Researcher: The starting design is a 72-residue minibinder against a leucine-rich repeat-containing N-terminal plant-type domain-containing protein from Cryptomeria japonica.

Target, possibly one domain of the protein: MISCNITCLHHERDALLSFMNKLDPAFLLHSWQGFNCCEWRGVECSSHTSNVVKLHHSRHRWSDERNSTLLTDLFQLKRLQHLDLSSNSLSGVLPKGLFALKELRHLDLSRNYFEGEIPKQFASLHNLAYLNLSRARFNGTIPYQLGNLSQLEFLDLSVAEESNWKHPFLISTISNNSTF

Starting binder: MTDGEQLFLALNKAIAALPPETVIESVISFRRPDGKRVLKLRARTKDGDTILIRVFRADGVIRVQIEVRRAR

This is the structural model for those sequences.
Amino acid sequence: MISCNITCLHHERDALLSFMNKLDPAFLLHSWQGFNCCEWRGVECSSHTSNVVKLHHSRHRWSDERNSTLLTDLFQLKRLQHLDLSSNSLSGVLPKGLFALKELRHLDLSRNYFEGEIPKQFASLHNLAYLNLSRARFNGTIPYQLGNLSQLEFLDLSVAEESNWKHPFLISTISNNSTF
Amino acid sequence: MTDGEQLFLALNKAIAALPPETVIESVISFRRPDGKRVLKLRARTKDGDTILIRVFRADGVIRVQIEVRRAR
Repeated sequence: MISCNITCLHHERDALLSFMNKLDPAFLLHSWQGFNCCEWRGVECSSHTSNVVKLHHSRHRWSDERNSTLLTDLFQLKRLQHLDLSSNSLSGVLPKGLFALKELRHLDLSRNYFEGEIPKQFASLHNLAYLNLSRARFNGTIPYQLGNLSQLEFLDLSVAEESNWKHPFLISTISNNSTF
Repeated sequence: MTDGEQLFLALNKAIAALPPETVIESVISFRRPDGKRVLKLRARTKDGDTILIRVFRADGVIRVQIEVRRAR
């Protein structure tokens, strides 16, 4: 039986539709039907507030890139706690509005084609317990501010192919056996 | 600066010391059962050498352990 206690907030439903129409419009042809977004595949809502708290979508089958500015539609989901957009061929610079989603606990942007360095603003997401940026094509240095994510239980910055991290210096004879 | 920030700074210094064209294969962070955070990196050099880096706090200081496993 479908629960009648959880109803989709109209502005969040509109945001989800705008987002998905840009990300994966073919998916909308057969999914995300009806007025209650809380019943949509990959969408979960809080039974307490009716806000969308979880969004999961991966395209896997598509190699064409989509600019990550399409994420801007999701910034209206103020209560979002879980976002998994792995394997969506997202490209470009990550929009800074993402870092206003302060309730995020789980963020997976792995297996995408972002550019630029990992934004230090990830450290402002103080509730993060899970951050996966593996195979996401970020380059440059790892922001030390990530150490401020005191609740983080899982972090993955692994790369699959060529490293985008620049390392112009040799590893010398420094053996840390004495420092352990 | 926090303990966590010091770990990442130390890791970044170690990364900056890697040979040119070195491929970073894995970078992870986790907590040991005692609650202490460990940063682990594995890299492979152009010549096929494996570089293993571990960054953690022990005895009140940040430790950077670097091991180079040479290819044949």

How does it sit?

Modeller: All structures and binding outcomes here are computed, not measured. The binder's first strand pairs with the target backbone, Val27 with target Leu157 and Ser29 with target Leu155. On its first helix, Phe8 nestles among target Ile142, Tyr144, Leu146, Gly147 and Leu155, while Glu5 hydrogen-bonds to target Asn148. Binder Arg31 and Arg37 bond to the target backbone at Ser150 and Leu152, respectively.

Researcher: As a first step, would F8I, V27N and R37F be a gain or a loss for binding?

Modeller: A predicted loss, so the start remains the running best. Ile8 removes the aromatic ring, Asn27 puts an amide where valine met target Leu157, and Phe37 lacks arginine's hydrogen-bonding group. The variant has no reliable placement, and the three effects cannot be separated.

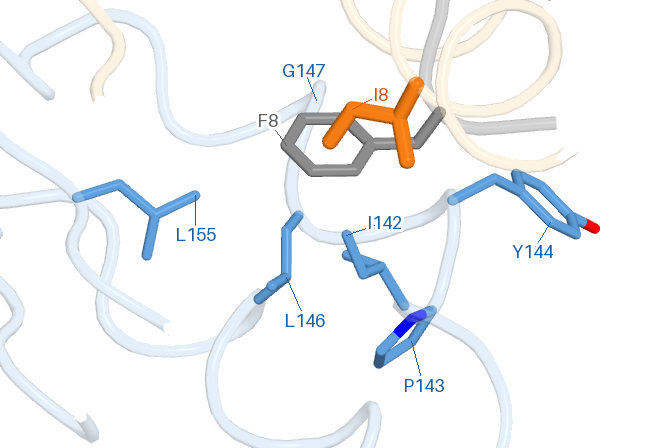
F8I beside target Ile142, Tyr144 and Leu155, with the old side chain gray, the new one orange and target residues blue. These views use one predicted model apiece and draw its polar contacts as dashes; the text counts only contacts that most of the models share.

Researcher: After T2Q, G4S and V23S, does the binder attach better?

Modeller: No, it is predicted to attach far less well. Thr2 bonded to target Asn148, Gly4 grazed target Gly147, and Val23 had no lasting contact. Serine might crowd the start of the helix, but the new contacts are too uncertain to tell.

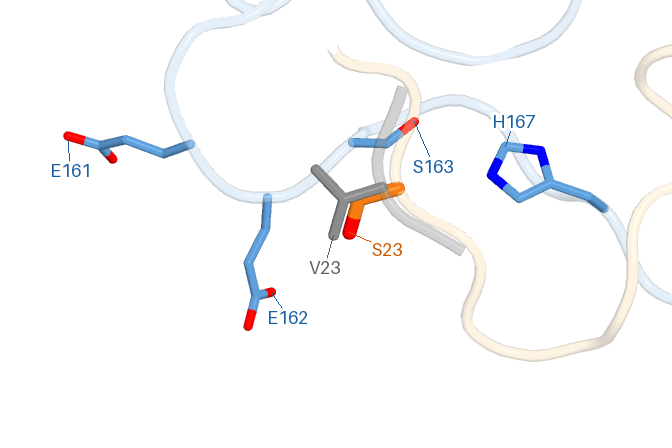
V23S overlaid on the earlier pose, near target Glu161, Glu162, Ser163 and His167.

Researcher: Is L11I with L18K an upgrade?

Modeller: No, a predicted downgrade. Helix residue Leu11 only brushed target Ile142, and loop residue Leu18 had no regular partner on the target. With no dependable pose for the variant, contacts do not explain this.

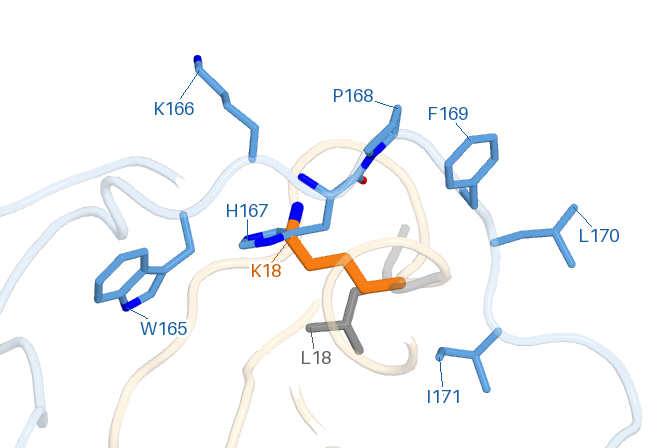
L18K overlaid on the earlier pose, with target Trp165 through Ile171.

Researcher: Do G4N and R31K reduce the binder's hold?

Modeller: Yes, the modelled hold is reduced. Asn4 adds bulk near target Gly147, and the shorter lysine may miss Arg31's bond to the backbone of target Ser150. Both are inferences, since the new pose is uncertain.

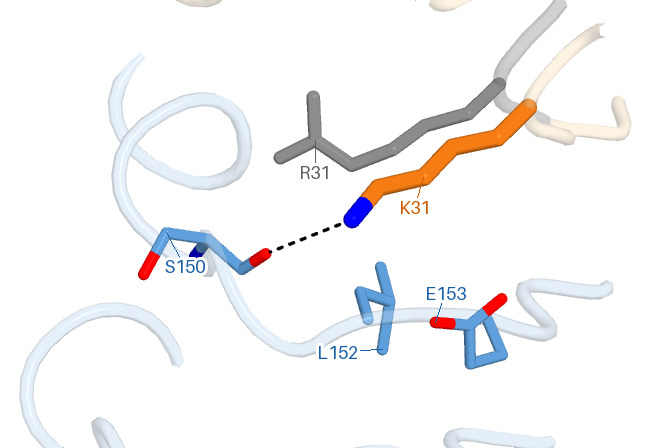
R31K with target Ser150, Leu152 and Glu153.

Researcher: What do L9A, I15K and V27E do to binding?

Modeller: They greatly weaken predicted binding. Leu9 rested on target Tyr144, Ile15 skimmed target Ile142 and Trp165, and Val27 lay against target Leu157. Shrinking one hydrophobic side chain and charging two others may be too much at once, though no trustworthy pose confirms it.

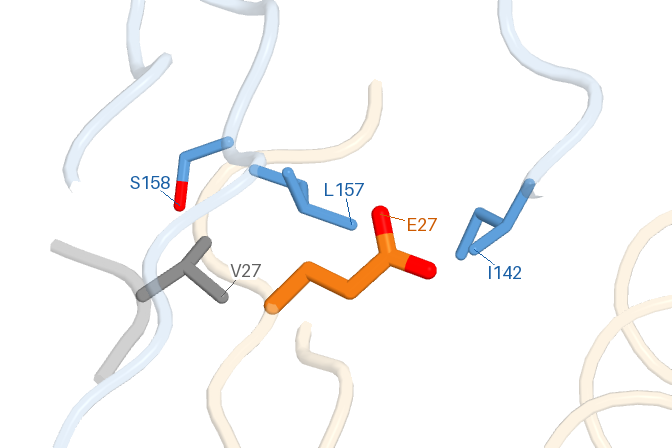
V27E with target Ile142, Leu157 and Ser158.

Researcher: Does the variant with L18K and V27L show enhanced affinity over the running best?

Modeller: No, computed affinity is sharply diminished, and the starting design still stands. Leucine keeps the hydrophobic character that valine offered target Leu157, but its contacts are unresolved. L18K appears in an earlier loss too, so either replacement could be responsible.

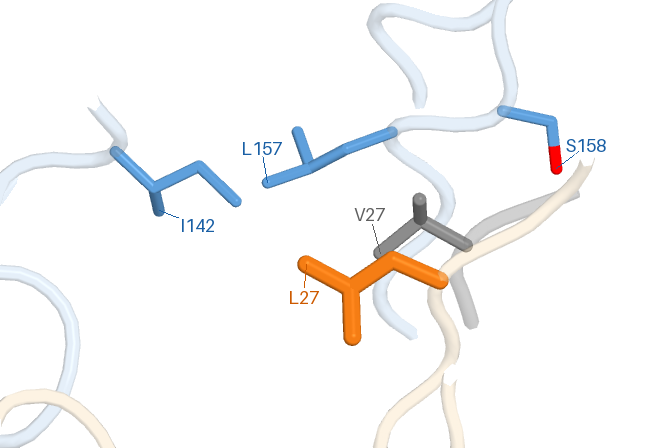
V27L with target Ile142, Leu157 and Ser158.

Researcher: Would R32A and R69E be a gain or a loss?

Modeller: A predicted gain, and both enter the running best. These positions, on the first and fourth strands, make no consistent target contact before or after. Reducing the binder's positive charge may help, but the contacts offer no explanation.

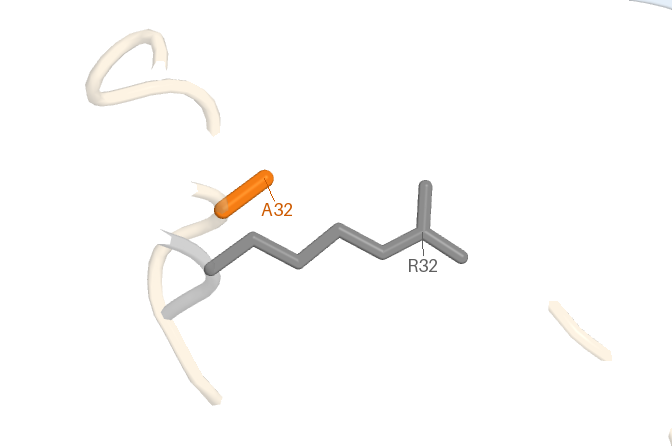
R32A, with no target residue close enough to draw.

Researcher: After L9V and S29A, does the binder attach better?

Modeller: Yes, it is predicted to attach better, and both carry forward. Val9 still leans on target Tyr144. Ala29 lies against target Leu155 and pairs with its backbone, and a methyl plausibly suits that leucine better than serine's hydroxyl. The binder also shifts, bringing Ile24 onto target Ile171 and bonding Ser26 to target Ser158, while Asn12 loses its packing against target Ile142.

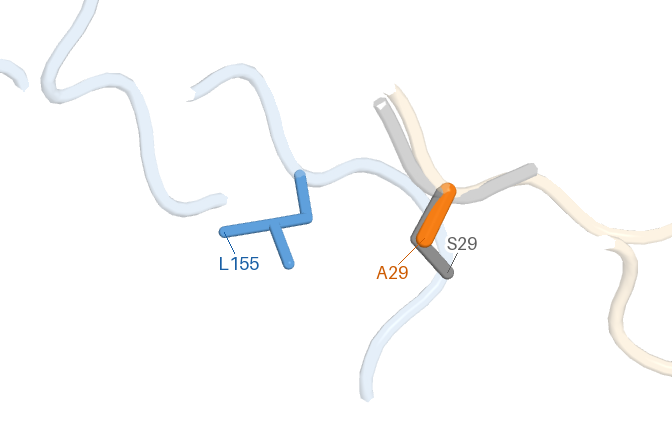
S29A beside target Leu155, with the old binder overlaid on the new pose.

Researcher: Are F8Y, I15F, A16L and E25L an upgrade?

Modeller: No, a large predicted downgrade, with no clear pose. Tyr8 adds a hydroxyl where phenylalanine occupied a mostly hydrophobic patch. Ile15, against target Ile171, and Ala16, near target Thr173 and Ile174, both grow, so crowding is possible. Glu25 paired with target Val159 through its backbone, which leucine could in principle still do.

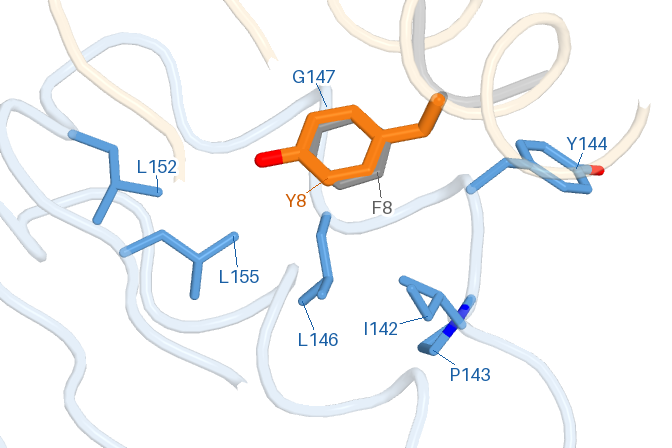
F8Y overlaid on the earlier pose, among target Ile142, Tyr144, Leu146 and Leu155.

Researcher: Do A14G, A17M, L18V and I24T reduce the hold?

Modeller: Yes, the predicted hold is much reduced. Ile24 sat against target Ile171, whereas Thr24 merely grazes target Val159, and the shifted binder loses Ser26's bond to target Ser158. Met17 gains contact with target Phe180, apparently without compensating. Positions 14 and 18 stay off the interface, though glycine may loosen the helix.

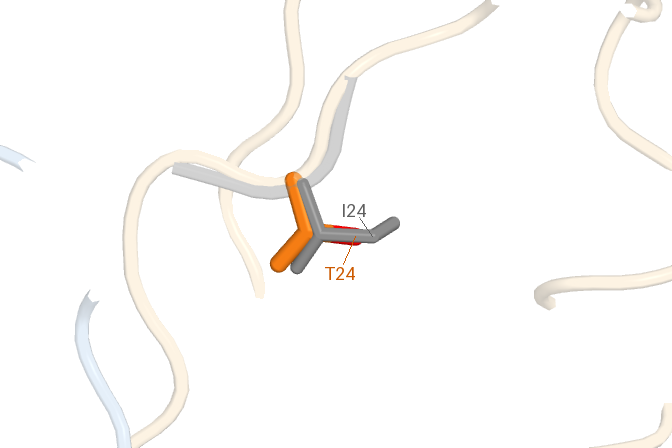
I24T, with the old binder overlaid on the new pose and no target residue near enough to draw.

Researcher: What do G4T, E5I, F8W and F30K do to binding?

Modeller: They weaken modelled binding severely, leaving no credible placement. Isoleucine cannot reproduce Glu5's hydrogen bond to target Asn148, and tryptophan may overfill Phe8's site. Gly4 and Phe30 only brushed target Gly147 and Glu153, respectively, but their replacements could contribute too.

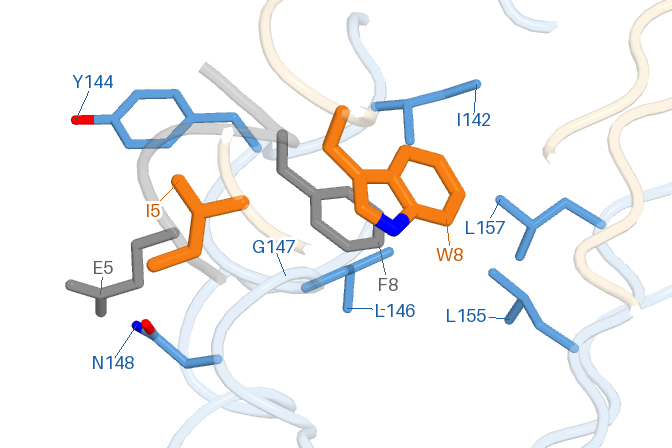
F8W and E5I with target Ile142, Tyr144, Asn148 and Leu155.

Researcher: Does the variant with V27Q, L41A and R72Q show enhanced affinity?

Modeller: Yes, predicted affinity is enhanced, making this the running best. Gln27 keeps valine's backbone pairing with target Leu157 and its packing there and on target Ile142, and the longer side chain also reaches target Thr141. As the pose shifts, Arg31 pairs with the backbone of target Glu153 and Lys40 meets target Trp165, while Phe8 leaves target Leu146 and Ile24 leaves target Ile171. Positions 41 and 72 have no stable target contact but could act indirectly.

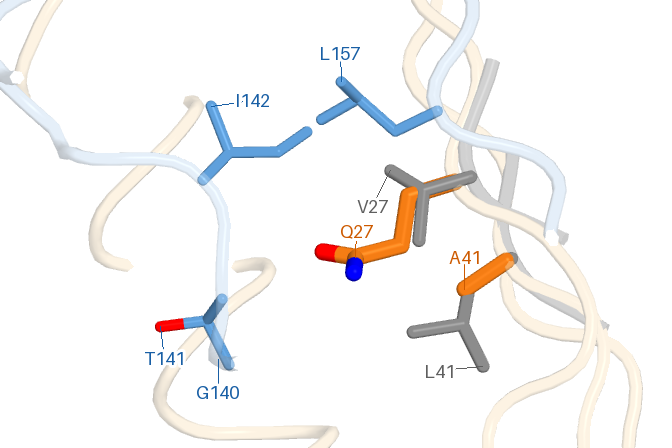
V27Q and L41A with target Thr141, Ile142 and Leu157, the old binder overlaid on the new pose.

Researcher: Would a step with S26I, R37L, K40L and I62T be a gain or a loss?

Modeller: A computed gain, and all four are kept. Ile26 gives up serine's bond to target Glu162 but spreads across target Ser158, Asn164 and Trp165. On the second strand, Leu40 exchanges target Trp165 for Leu170, and Leu37 forfeits arginine's bonds to the target backbone at Leu149 and Leu152. Thr62 loses contact with target Ser178, and a shift returns Phe8 to target Leu146. The added hydrophobic packing may outweigh the lost hydrogen bonds.

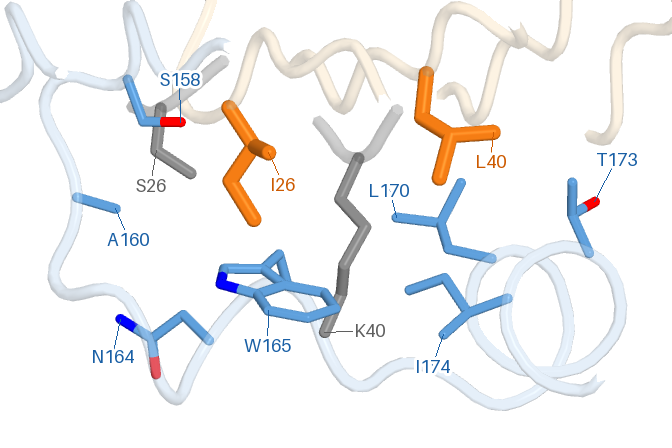
S26I and K40L with target Ser158, Asn164, Trp165 and Leu170.

Researcher: After E5S and A29M, does the binder attach better?

Modeller: No, it is expected to attach far less well. Ser5 still bonds to target Asn148 and adds a bond to the backbone of target Tyr144, but loses glutamate's packing on both and on target Gly147. Met29 retains its contacts with target Leu155 and reaches target Leu152. Lost packing at position 5 or excess bulk at 29 could be the cause.

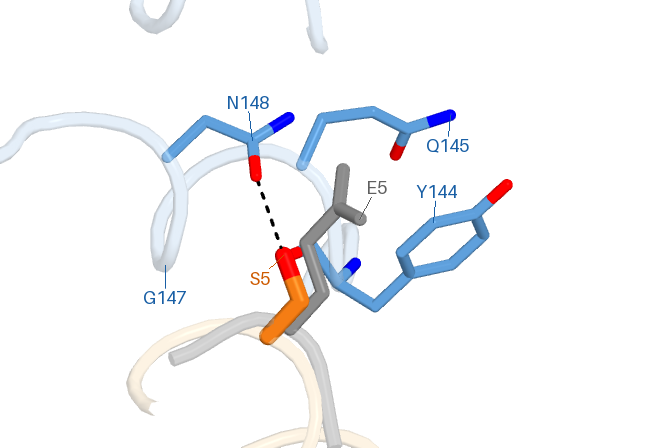
E5S with target Tyr144, Gln145, Gly147 and Asn148.

Researcher: Are Q27E, R42V, R54T and R70K an upgrade?

Modeller: More of a sidegrade in the predictions, so the running best is unchanged. Glu27 preserves the backbone bonds to target Leu157 and Ser158 but leaves target Ile142. Val42 loses target Asn164, and Thr54 only skims target Thr173, where arginine also engaged target Phe169, Ser172 and Phe180. Position 70 stays clear of the target. The contacts do not explain why shedding so much costs so little.

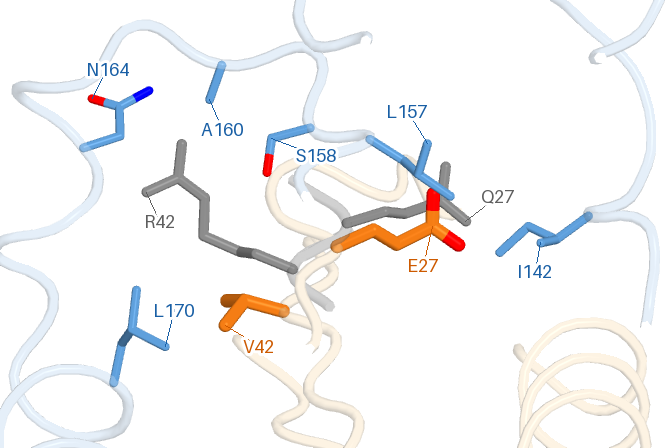
Q27E and R42V with target Ile142, Leu157, Ser158 and Asn164.

Researcher: Do P33Q and D34P reduce the hold?

Modeller: Yes, the computed hold is reduced. In this loop only Asp34 brushed the target, at Ser178, and neither new residue makes a lasting contact. Moving the proline may reshape the turn, which could explain why binder Phe56 loses target Phe180 and Glu69 loses its bond to target His167.

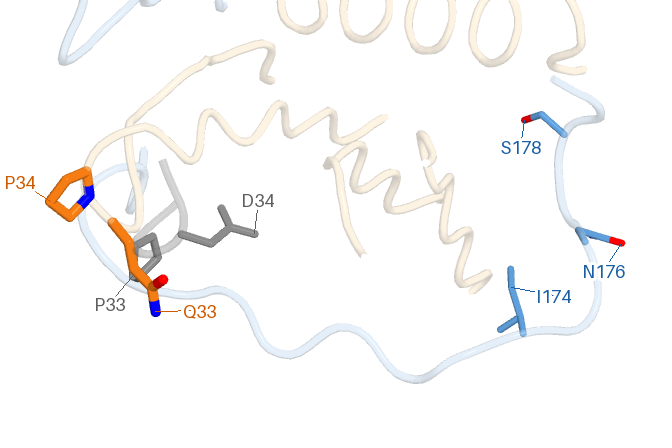
P33Q and D34P with target Ile174, Asn176 and Ser178.

Researcher: What do Q27E, F30I and V38G do to binding?

Modeller: They weaken predicted binding greatly. The binder moves: Glu27 meets target Thr173 instead of pairing with target Leu157, and Glu25 loses its backbone bonds to target Val159 and Ala160. Position 30 trades target Thr173 and Ile174 for Leu152, and Gly38 loses valine's faint touch on target Thr173. Since Q27E is tolerated in another combination, losing the ring or putting flexible glycine in the second strand seems the likelier cause.

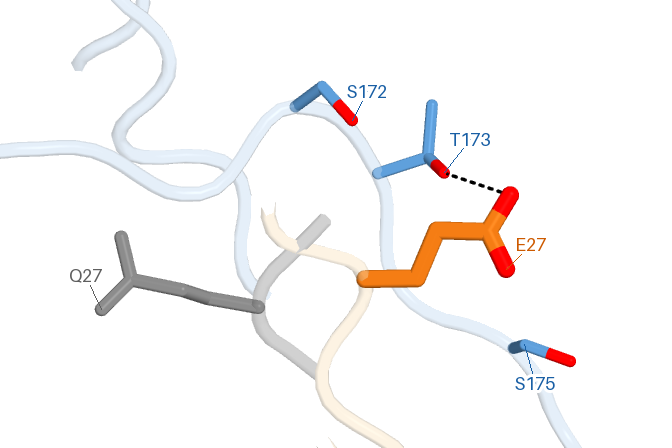
Q27E with target Ser172, Thr173 and Ser175, the old binder overlaid on the new pose.

Researcher: Which design is best overall?

Modeller: The one carrying L9V, S26I, V27Q, S29A, R32A, R37L, K40L, L41A, I62T, R69E and R72Q. It is predicted to bind far better than the start, with a confidently modelled interface.

Its sequence: MTDGEQLFVALNKAIAALPPETVIEIQIAFRAPDGKLVLLARARTKDGDTILIRVFRADGVTRVQIEVERAQ

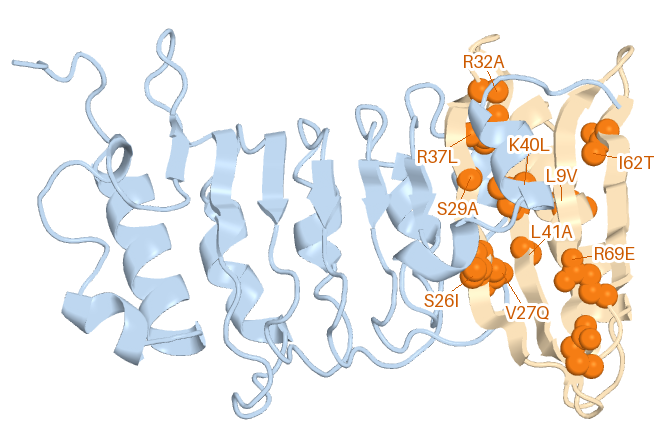
The whole final complex, with the target pale blue, the binder pale orange and side chains that differ from the start as orange spheres.

Researcher: What does this target want from a binder?

Modeller: The predictions favor a strand whose positions 25, 27, 29 and 31 pair with the target backbone between Glu153 and Ala160. Along it they favor hydrophobic Ile26 and Ile28 against target Trp165, Gln27 reaching target Ile142, small Ala29 against target Leu155, aromatic Phe30 on target Thr173 and Ile174, and Arg31 bonding to the target backbone. On the helix they favor Phe8 in the hydrophobic patch, Val9 on target Tyr144, and Glu5 both packing and bonding at target Asn148. Leu40 adds hydrophobic contact with target Leu170, while Arg42 and Arg54 appear replaceable despite their contacts.

They disfavor variants that replace binder Gly4, Glu5, Phe8, Ile15, Leu18 or Phe30, put a bulky residue at 29, move the loop proline, or introduce glycine into the helix or a strand. Every step combines replacements, so each preference for a single position remains an inference.